Interviewer: The target is an RNA methyltransferase from Bacteroidota, possibly a single domain: MAYDHLLASRIGNLLTLKNVDFTEKDMMGGRIFQVDGKMLCGIHLDKRYGDHLLMARVGEVAYPQALAMDVCLPMDFTGRPMKGYVFVTPAGFVDDDSLGYWLDQCLVFNPLAKASKK

The starting minibinder is: MSFEEELDRMMRELVRVLARKFGVDEEELLRNVKEYMDMATGGMSEDDIRGLLRWFMRQVRDYLESQQ

The two are predicted to dock like this:
Amino acid sequence: MAYDHLLASRIGNLLTLKNVDFTEKDMMGGRIFQVDGKMLCGIHLDKRYGDHLLMARVGEVAYPQALAMDVCLPMDFTGRPMKGYVFVTPAGFVDDDSLGYWLDQCLVFNPLAKASKK
Amino acid sequence: MSFEEELDRMMRELVRVLARKFGVDEEELLRNVKEYMDMATGGMSEDDIRGLLRWFMRQVRDYLESQQ
């Protein structure tokens, strides 16, 4: 299986402890966590990096500070970083405090995120 | 042609190529890709949406290759 099931369990457990209503879905080798029908974060195995990355939707306000952190990589798809999203490397979620930090950043942004479709 | 129509054409073409190459159900794969894009792209620019689609389709390809 492509995504890290232990990381998925850690995310789910922390969201439950934070009293968050969420859903999860497998997406062809990745795992996506949703709140209010919008992507909160996701787990993807990155072949180039060689490990699982946390895709964190932090929004444009938090993006510059998040990207400045050593544990974050830009989502650079054709030489253009996608503002508002970062990949967090495993060093950035090594324990529940650090993983919880990223979940909180995502949770702050999530009510502001626009749904793509009705 | 609208952006929504362009995106639909891109998704269908990429999905068709992978579905044929790896022997997976095309309509099921298309449904999964559309769902991912719907939940992931609210508020993005058109260029960012195109980039995310191409990135996601590479992740799908890598996953399908790993199953062979």
């Amino acid at each position: 299986m492509a995504y890290d099931h232990l990381l998925a369990s850690r995310i789910g457990n922390l969201l439950t402890l934070k009293n968050v209503d969420f859903t999860e879905k497998d997406m062809m080798g990745g795992r996506i966590f949703q709140v209010d029908g919008k992507m909160l974060c996701g787990i993807h195995l990155d072949k180039r990096y060689g490990d699982h990355l946390l895709m964190a939707r932090v929004g444009e306000v938090a993006y510059p500070q998040a990207l400045a952190m050593d544990v974050c990589l830009p989502m650079d798809f054709t030489g253009r970083p996608m503002k508002g999203y970062v990949f967090v490397t495993p060093a950035g979620f090594v324990d529940d405090d650090s993983l919880g930090y990223w979940l909180d950043q995502c949770l702050v942004f999530n009510p502001l995120a626009k749904a793509s479709k009705k | 042609m609208s952006f929504e129509e362009e995106l639909d054409r891109m998704m269908r073409e990429l999905v068709r190529v992978l579905a044929r190459k790896f022997g997976v159900d095309e309509e099921e794969l298309l449904r999964n890709v559309k769902e991912y894009m719907d939940m992931a792209t609210g508020g993005m620019s058109e260029d960012d949406i195109r980039g995310l689609l191409r990135w996601f389709m590479r992740q799908v390809r890598d996953y399908l290759e790993s199953q062979q």

Every structure and effect on binding discussed here is computed rather than measured.

What does Met39→Ser/Ser45→Glu/Trp55→Met do for the binder?

Designer: Binder Met39 rests against target Ile32, Gln34 and Met39, Ser45 has no steady partner, and Trp55 meets target His44, Met55, Phe77 and Phe87. The predicted effect is neutral, so the starting design remains the baseline. Ser39 trades packing for hydrogen bonds to target Lys25 and Gln34, while the new methionine keeps tryptophan's partners. Gains and losses may cancel.

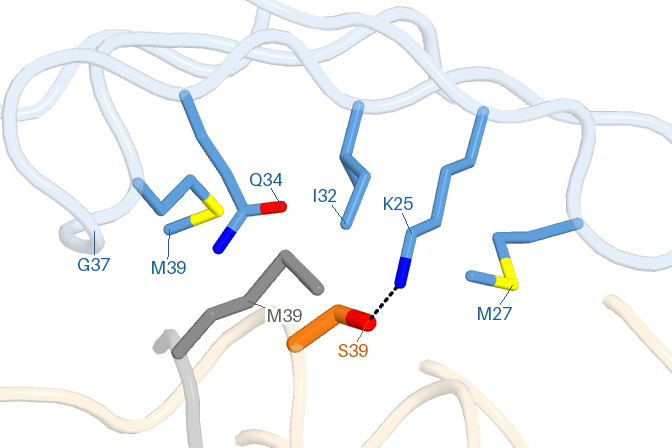
Met39→Ser near target Lys25, Ile32 and Gln34, with the old side chain gray, the new one orange and target residues blue. The close-ups each come from a single predicted structure, whose polar contacts are dashed; the description keeps to bonds found in a majority of the models.

Interviewer: What about Leu29→Tyr?

Designer: Leu29, in helix 2, touches target Met28. The variant scores far below the baseline and has no reliable pose. The larger, polar ring probably fits poorly there.

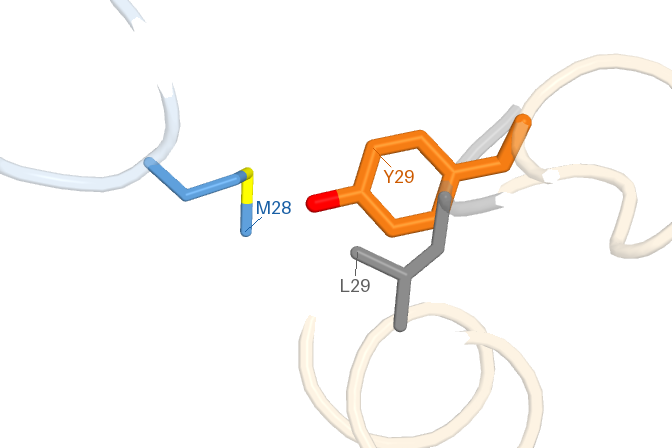
Leu29→Tyr overlaid on the earlier pose, beside target Met28.

Interviewer: And Gly42→Ser?

Designer: This loop glycine hydrogen-bonds through its backbone to target Arg57 and Ser116. Serine is predicted to weaken binding greatly, leaving the binder's placement uncertain. The turn may need glycine's flexibility or small size.

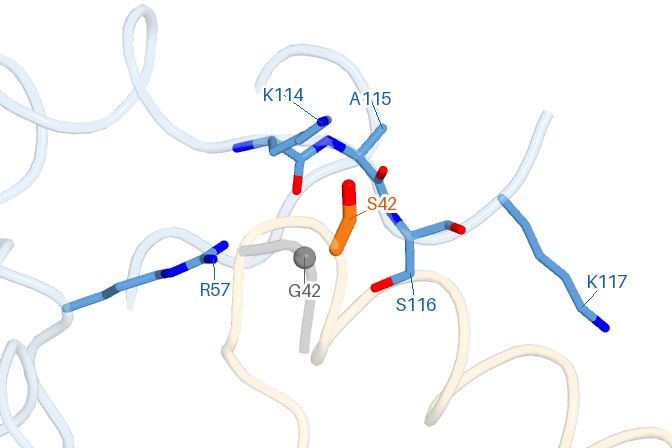
Gly42→Ser overlaid on the earlier pose, near target Arg57 and Ser116.

Interviewer: How does Tyr63→Leu fare?

Designer: Tyr63, in helix 3, covers target Ala2, Met28 and Gly29. The predicted effect is strongly negative, and no dependable complex emerges. Leucine may be unable to replace a flat ring lying over glycine.

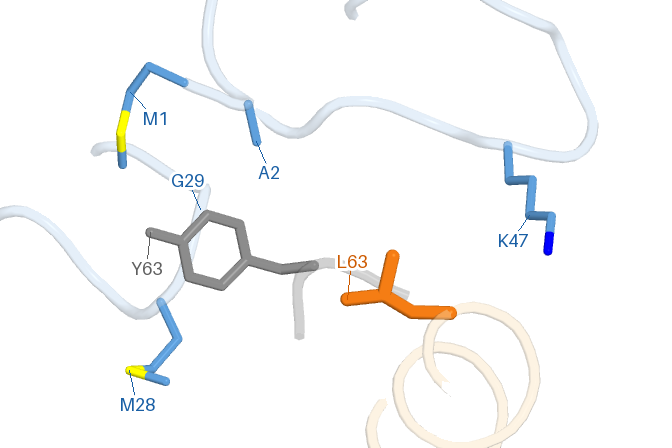
Tyr63→Leu overlaid on the earlier pose, by target Ala2, Met28 and Gly29.

Interviewer: What happens with Gly42→Asp/Asp62→Glu?

Designer: Gly42 makes those backbone bonds, and Asp62 grazes target Lys47. The pair is predicted to be very harmful, with no settled pose. Given the serine result, losing glycine is the likelier cause, though neither substitution is isolated.

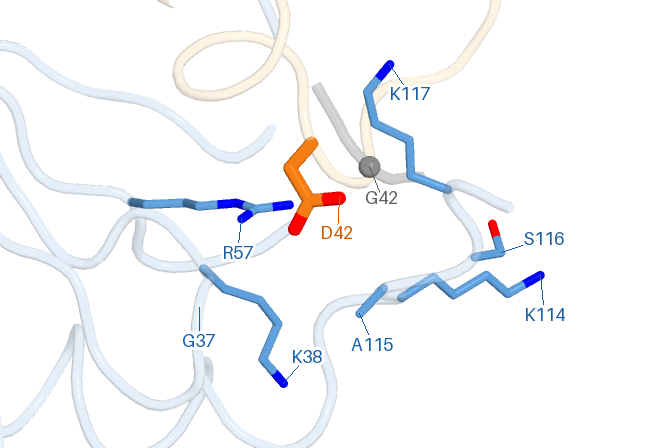
Gly42→Asp near target Arg57 and Ser116.

Interviewer: And Trp55→Ile/Val60→Trp?

Designer: Trp55 occupies the patch around target Phe77 and Phe87, while Val60 touches target Met28. This scores far below the baseline, without a trustworthy pose. Isoleucine might underfill one site, or tryptophan crowd the other.

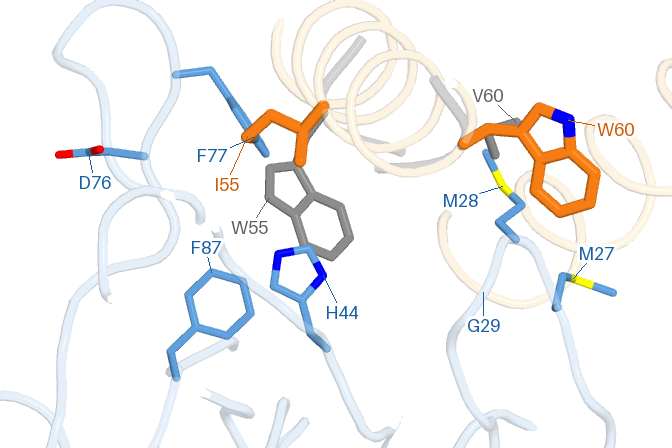
Trp55→Ile/Val60→Trp with target Met28, His44, Phe77 and Phe87.

Interviewer: What does Lys21→Arg do?

Designer: Lys21, in helix 1, has no lasting target contact. The substitution is predicted to be harmless, but is not kept. Arginine preserves the charge and likewise finds no partner.

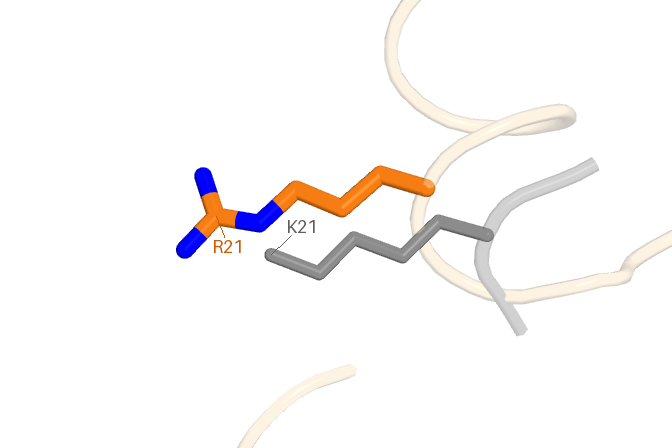
Lys21→Arg, with no target residue nearby.

Interviewer: How about Trp55→Phe/Gln59→Arg?

Designer: Trp55 sits on its largely aromatic patch, and Gln59 brushes target Met28 and Leu45. The pair is predicted to strengthen binding and becomes the baseline. Phe55 retains the old partners and adds target Met75. Arg59 lies against target His44 and hydrogen-bonds to the backbone of target Met27 and Met28, probably helped by its length and multiple donors.

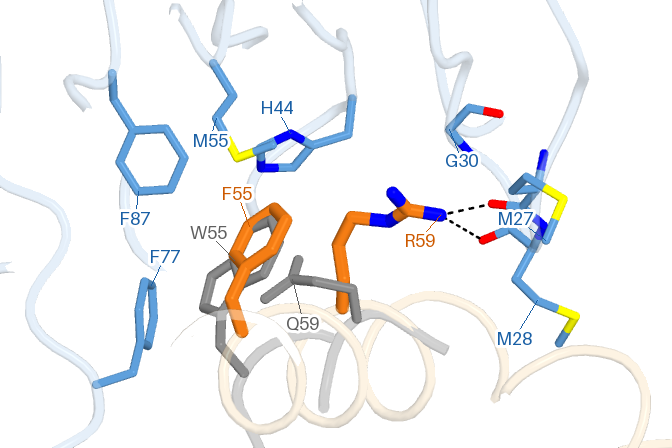
Trp55→Phe/Gln59→Arg with target Met27, Met28, His44 and Phe77.

Interviewer: What if Arg59→Gln reverses one of those?

Designer: That removes the arginine bridging target His44 and the backbone. The predicted effect is negative, so Arg59 stays. Glutamine touches target His44 but lacks the hydrogen bonds, suggesting that arginine contributes in its own right.

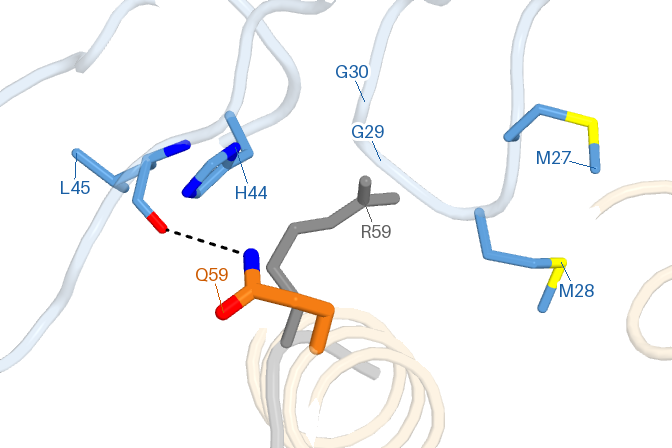
Arg59→Gln near target Met27, Met28 and His44.

Interviewer: And Gly51→Asp/Arg58→Leu/Tyr63→Met?

Designer: Gly51 skims target Phe77, Thr78 and Met82. Arg58 meets target Phe77 and the like-charged Arg48, and Tyr63 covers target Ala2, Met28 and Gly29. The variant scores far below the baseline. Asp51 gains a salt bridge to target Arg80 and Leu58 keeps target Phe77, but Met63 loses target Ala2. Losing the ring may matter most, as Tyr63→Leu suggests.

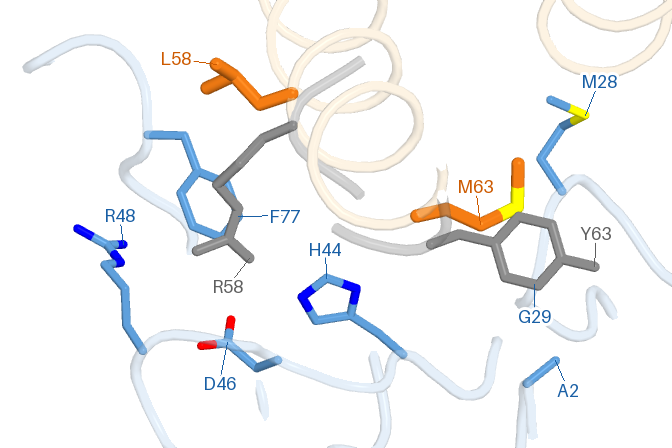
Arg58→Leu/Tyr63→Met with target Ala2, Met28, Arg48 and Phe77.

Interviewer: What about Thr41→Leu/Tyr63→Ser?

Designer: Thr41 lightly contacts target Ser116, while Tyr63 lies across target Met28 and its neighbors. The predicted effect is strongly negative, and the pose is unresolved. Ring loss again fits, though leucine could contribute.

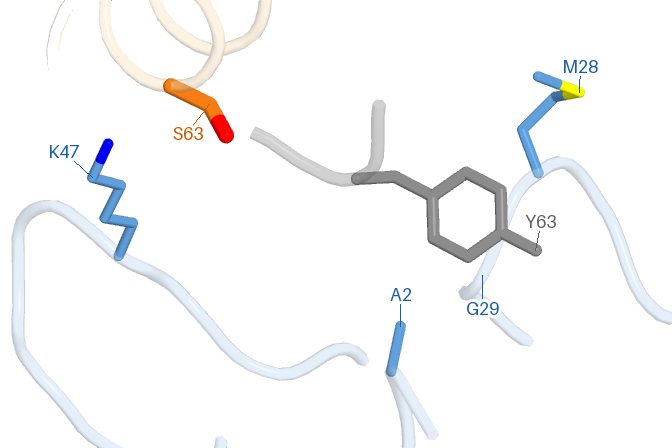
Tyr63→Ser overlaid on the earlier pose, by target Ala2, Met28 and Gly29.

Interviewer: How does Tyr36→Val/Asp48→Glu/Glu65→Asn do?

Designer: Tyr36 contacts target Met27 and Ile32, Asp48 touches target Met82, and Glu65 forms a salt bridge with target Lys47. Together the substitutions are predicted to weaken binding sharply, with no reliable placement. Reduced packing or the missing charge could be responsible.

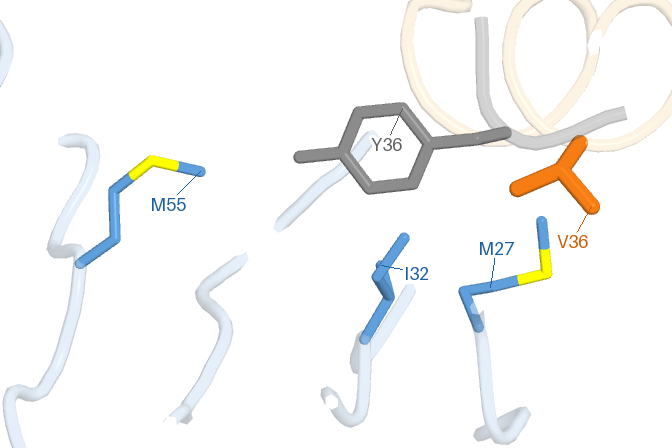
Tyr36→Val overlaid on the earlier pose, near target Met27 and Ile32.

Interviewer: And Met11→Gln?

Designer: Met11, in helix 1, has no steady target partner. Glutamine is predicted to be very harmful, and the pose becomes uncertain. Interface contacts don't explain this; perhaps a polar group disturbs the binder's own core.

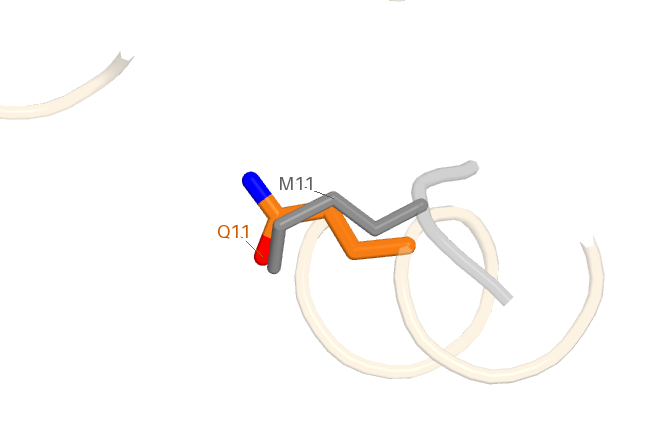
Met11→Gln, with no target residue nearby.

Interviewer: What comes of Glu35→Asp/Phe56→Tyr?

Designer: Glu35 forms a salt bridge with target Lys25 and touches target Met27, while Phe56 rests on target Met28. The variant scores far below the baseline. Asp35 keeps the bridge but loses the methionine, Tyr56 makes only glancing contact, and Arg59 loses its bonds to the target backbone. The shorter acid or the added hydroxyl may unsettle this region.

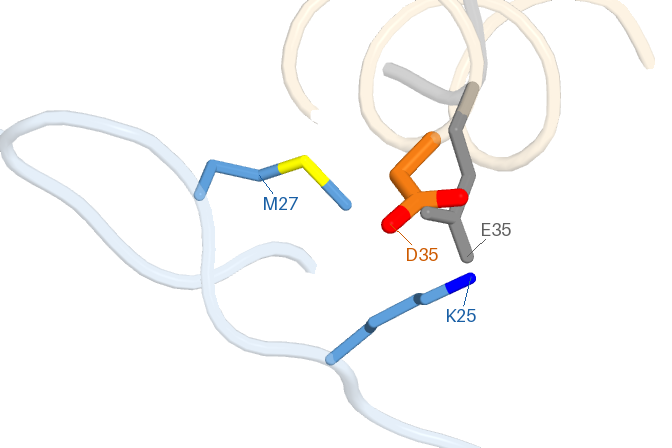
Glu35→Asp beside target Lys25 and Met27.

Interviewer: And Tyr36→Phe/Ser45→Glu/Arg54→Ala?

Designer: Tyr36 meets target Met27 and Ile32, Ser45 has no regular partner, and Arg54 grazes target Phe77 and Thr78. The predicted effect is positive, and all three enter the baseline. Phe36 adds target Met39, Glu45 sits near the like-charged target Glu60, and Ala54 remains peripheral. Arg59 shifts its hydrogen bonds to target His44 and the Ile43 backbone. A ring without a hydroxyl may suit the greasy patch better, but no variant isolates it.

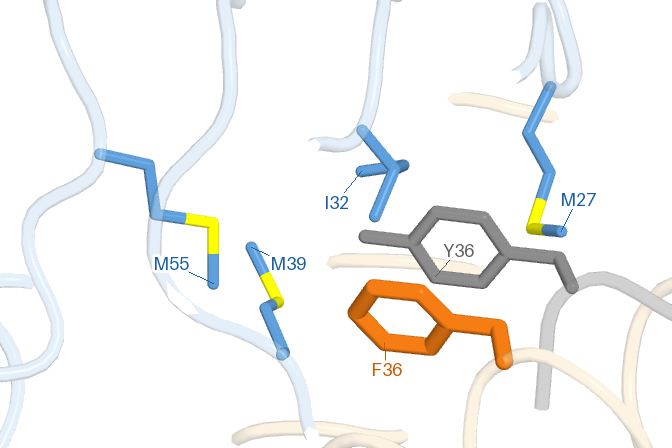
Tyr36→Phe among target Met27, Ile32 and Met39.

Interviewer: What does Val60→Leu do?

Designer: Val60 leans on target Met28. Leucine is predicted to weaken binding and is dropped. It keeps that contact while binder Leu29 and Phe56 lose theirs, suggesting that extra bulk displaces its neighbors.

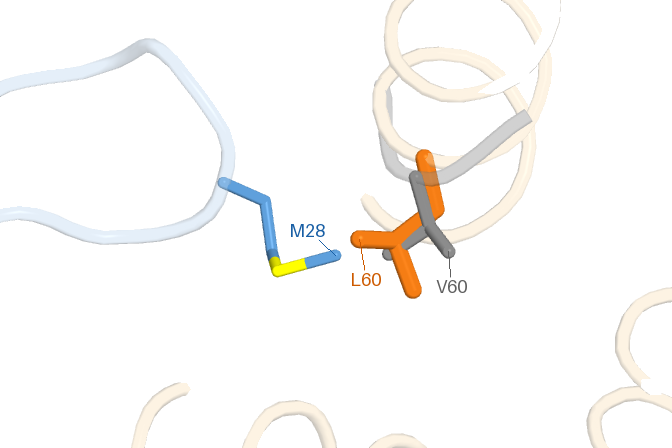
Val60→Leu beside target Met28.

Interviewer: How about Thr41→Ser?

Designer: Thr41, ending helix 2, brushes target Arg57 and Ser116. Serine is predicted to be helpful and joins the baseline. It only grazes target Arg57, but binder Glu45 gains a salt bridge to target Lys83. Removing a methyl group may let the adjoining loop settle differently.

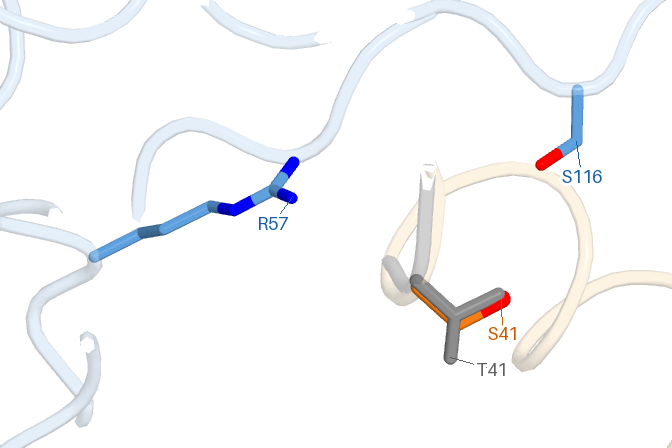
Thr41→Ser near target Arg57 and Ser116.

Interviewer: And Val15→Ser/Glu46→Asp/Gln67→Leu?

Designer: None of these consistently touches the target. The variant scores about level with the baseline and is not kept. The replacements also stay off the interface. Glu45 loses its salt bridge, so that bridge may not be decisive.

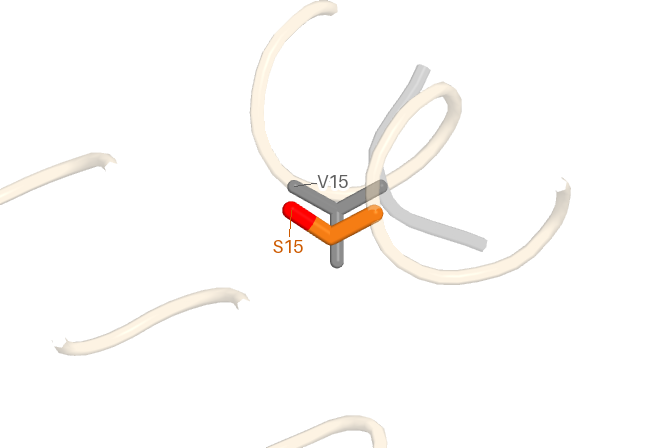
Val15→Ser, with no target residue nearby.

Interviewer: What about Val60→Ala?

Designer: Val60 still touches target Met28. The predicted effect is neutral, and valine stays. Alanine maintains the contact, so a small side chain appears sufficient.

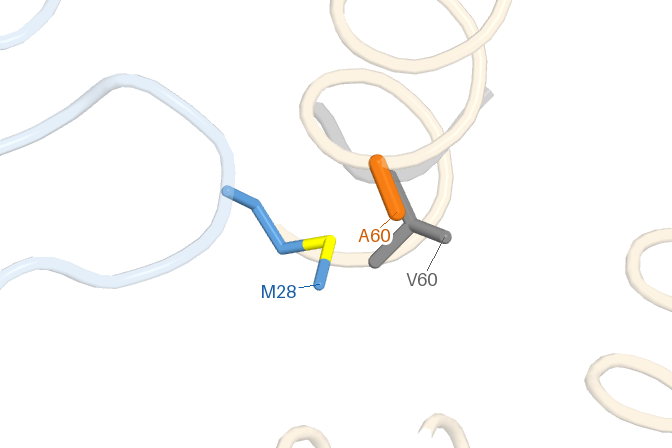
Val60→Ala beside target Met28.

Interviewer: Which design is best overall?

Designer: The one carrying Tyr36→Phe/Thr41→Ser/Ser45→Glu/Arg54→Ala/Trp55→Phe/Gln59→Arg, which scores far above the start and has a confidently predicted interface. Its sequence is: MSFEEELDRMMRELVRVLARKFGVDEEELLRNVKEFMDMASGGMEEDDIRGLLAFFMRRVRDYLESQQ

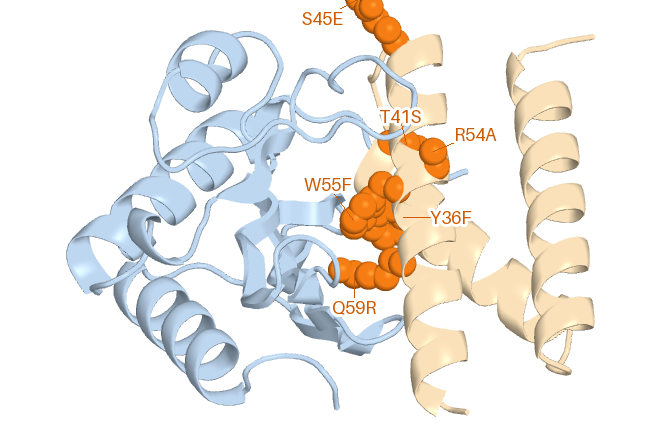
The final complex, with the target pale blue, the binder pale orange and the substituted side chains as orange spheres.

Interviewer: What does this target want from a binder?

Designer: The predictions favor hydrophobic coverage of two regions. Binder Leu29, Phe36, Phe56, Val60 and Tyr63 surround target Met27 and Met28, with a ring preferred at 63 and valine or alanine at 60. Binder Phe55 fills the patch formed by target His44, Met55, Met75, Phe77 and Phe87, where tryptophan and methionine also appear to fit.

Between those regions, they favor arginine at binder position 59, able to hydrogen-bond to target His44 or the nearby backbone. Near target Arg57, they favor serine at 41 and glycine at 42. Binder Glu35 and Glu65 pair with target lysines, although their separate contributions are untested.

The predictions argue against extra bulk at binder positions 29 and 60, replacing Gly42 or Tyr63, and putting a polar residue in place of Met11, even though it lies outside the interface.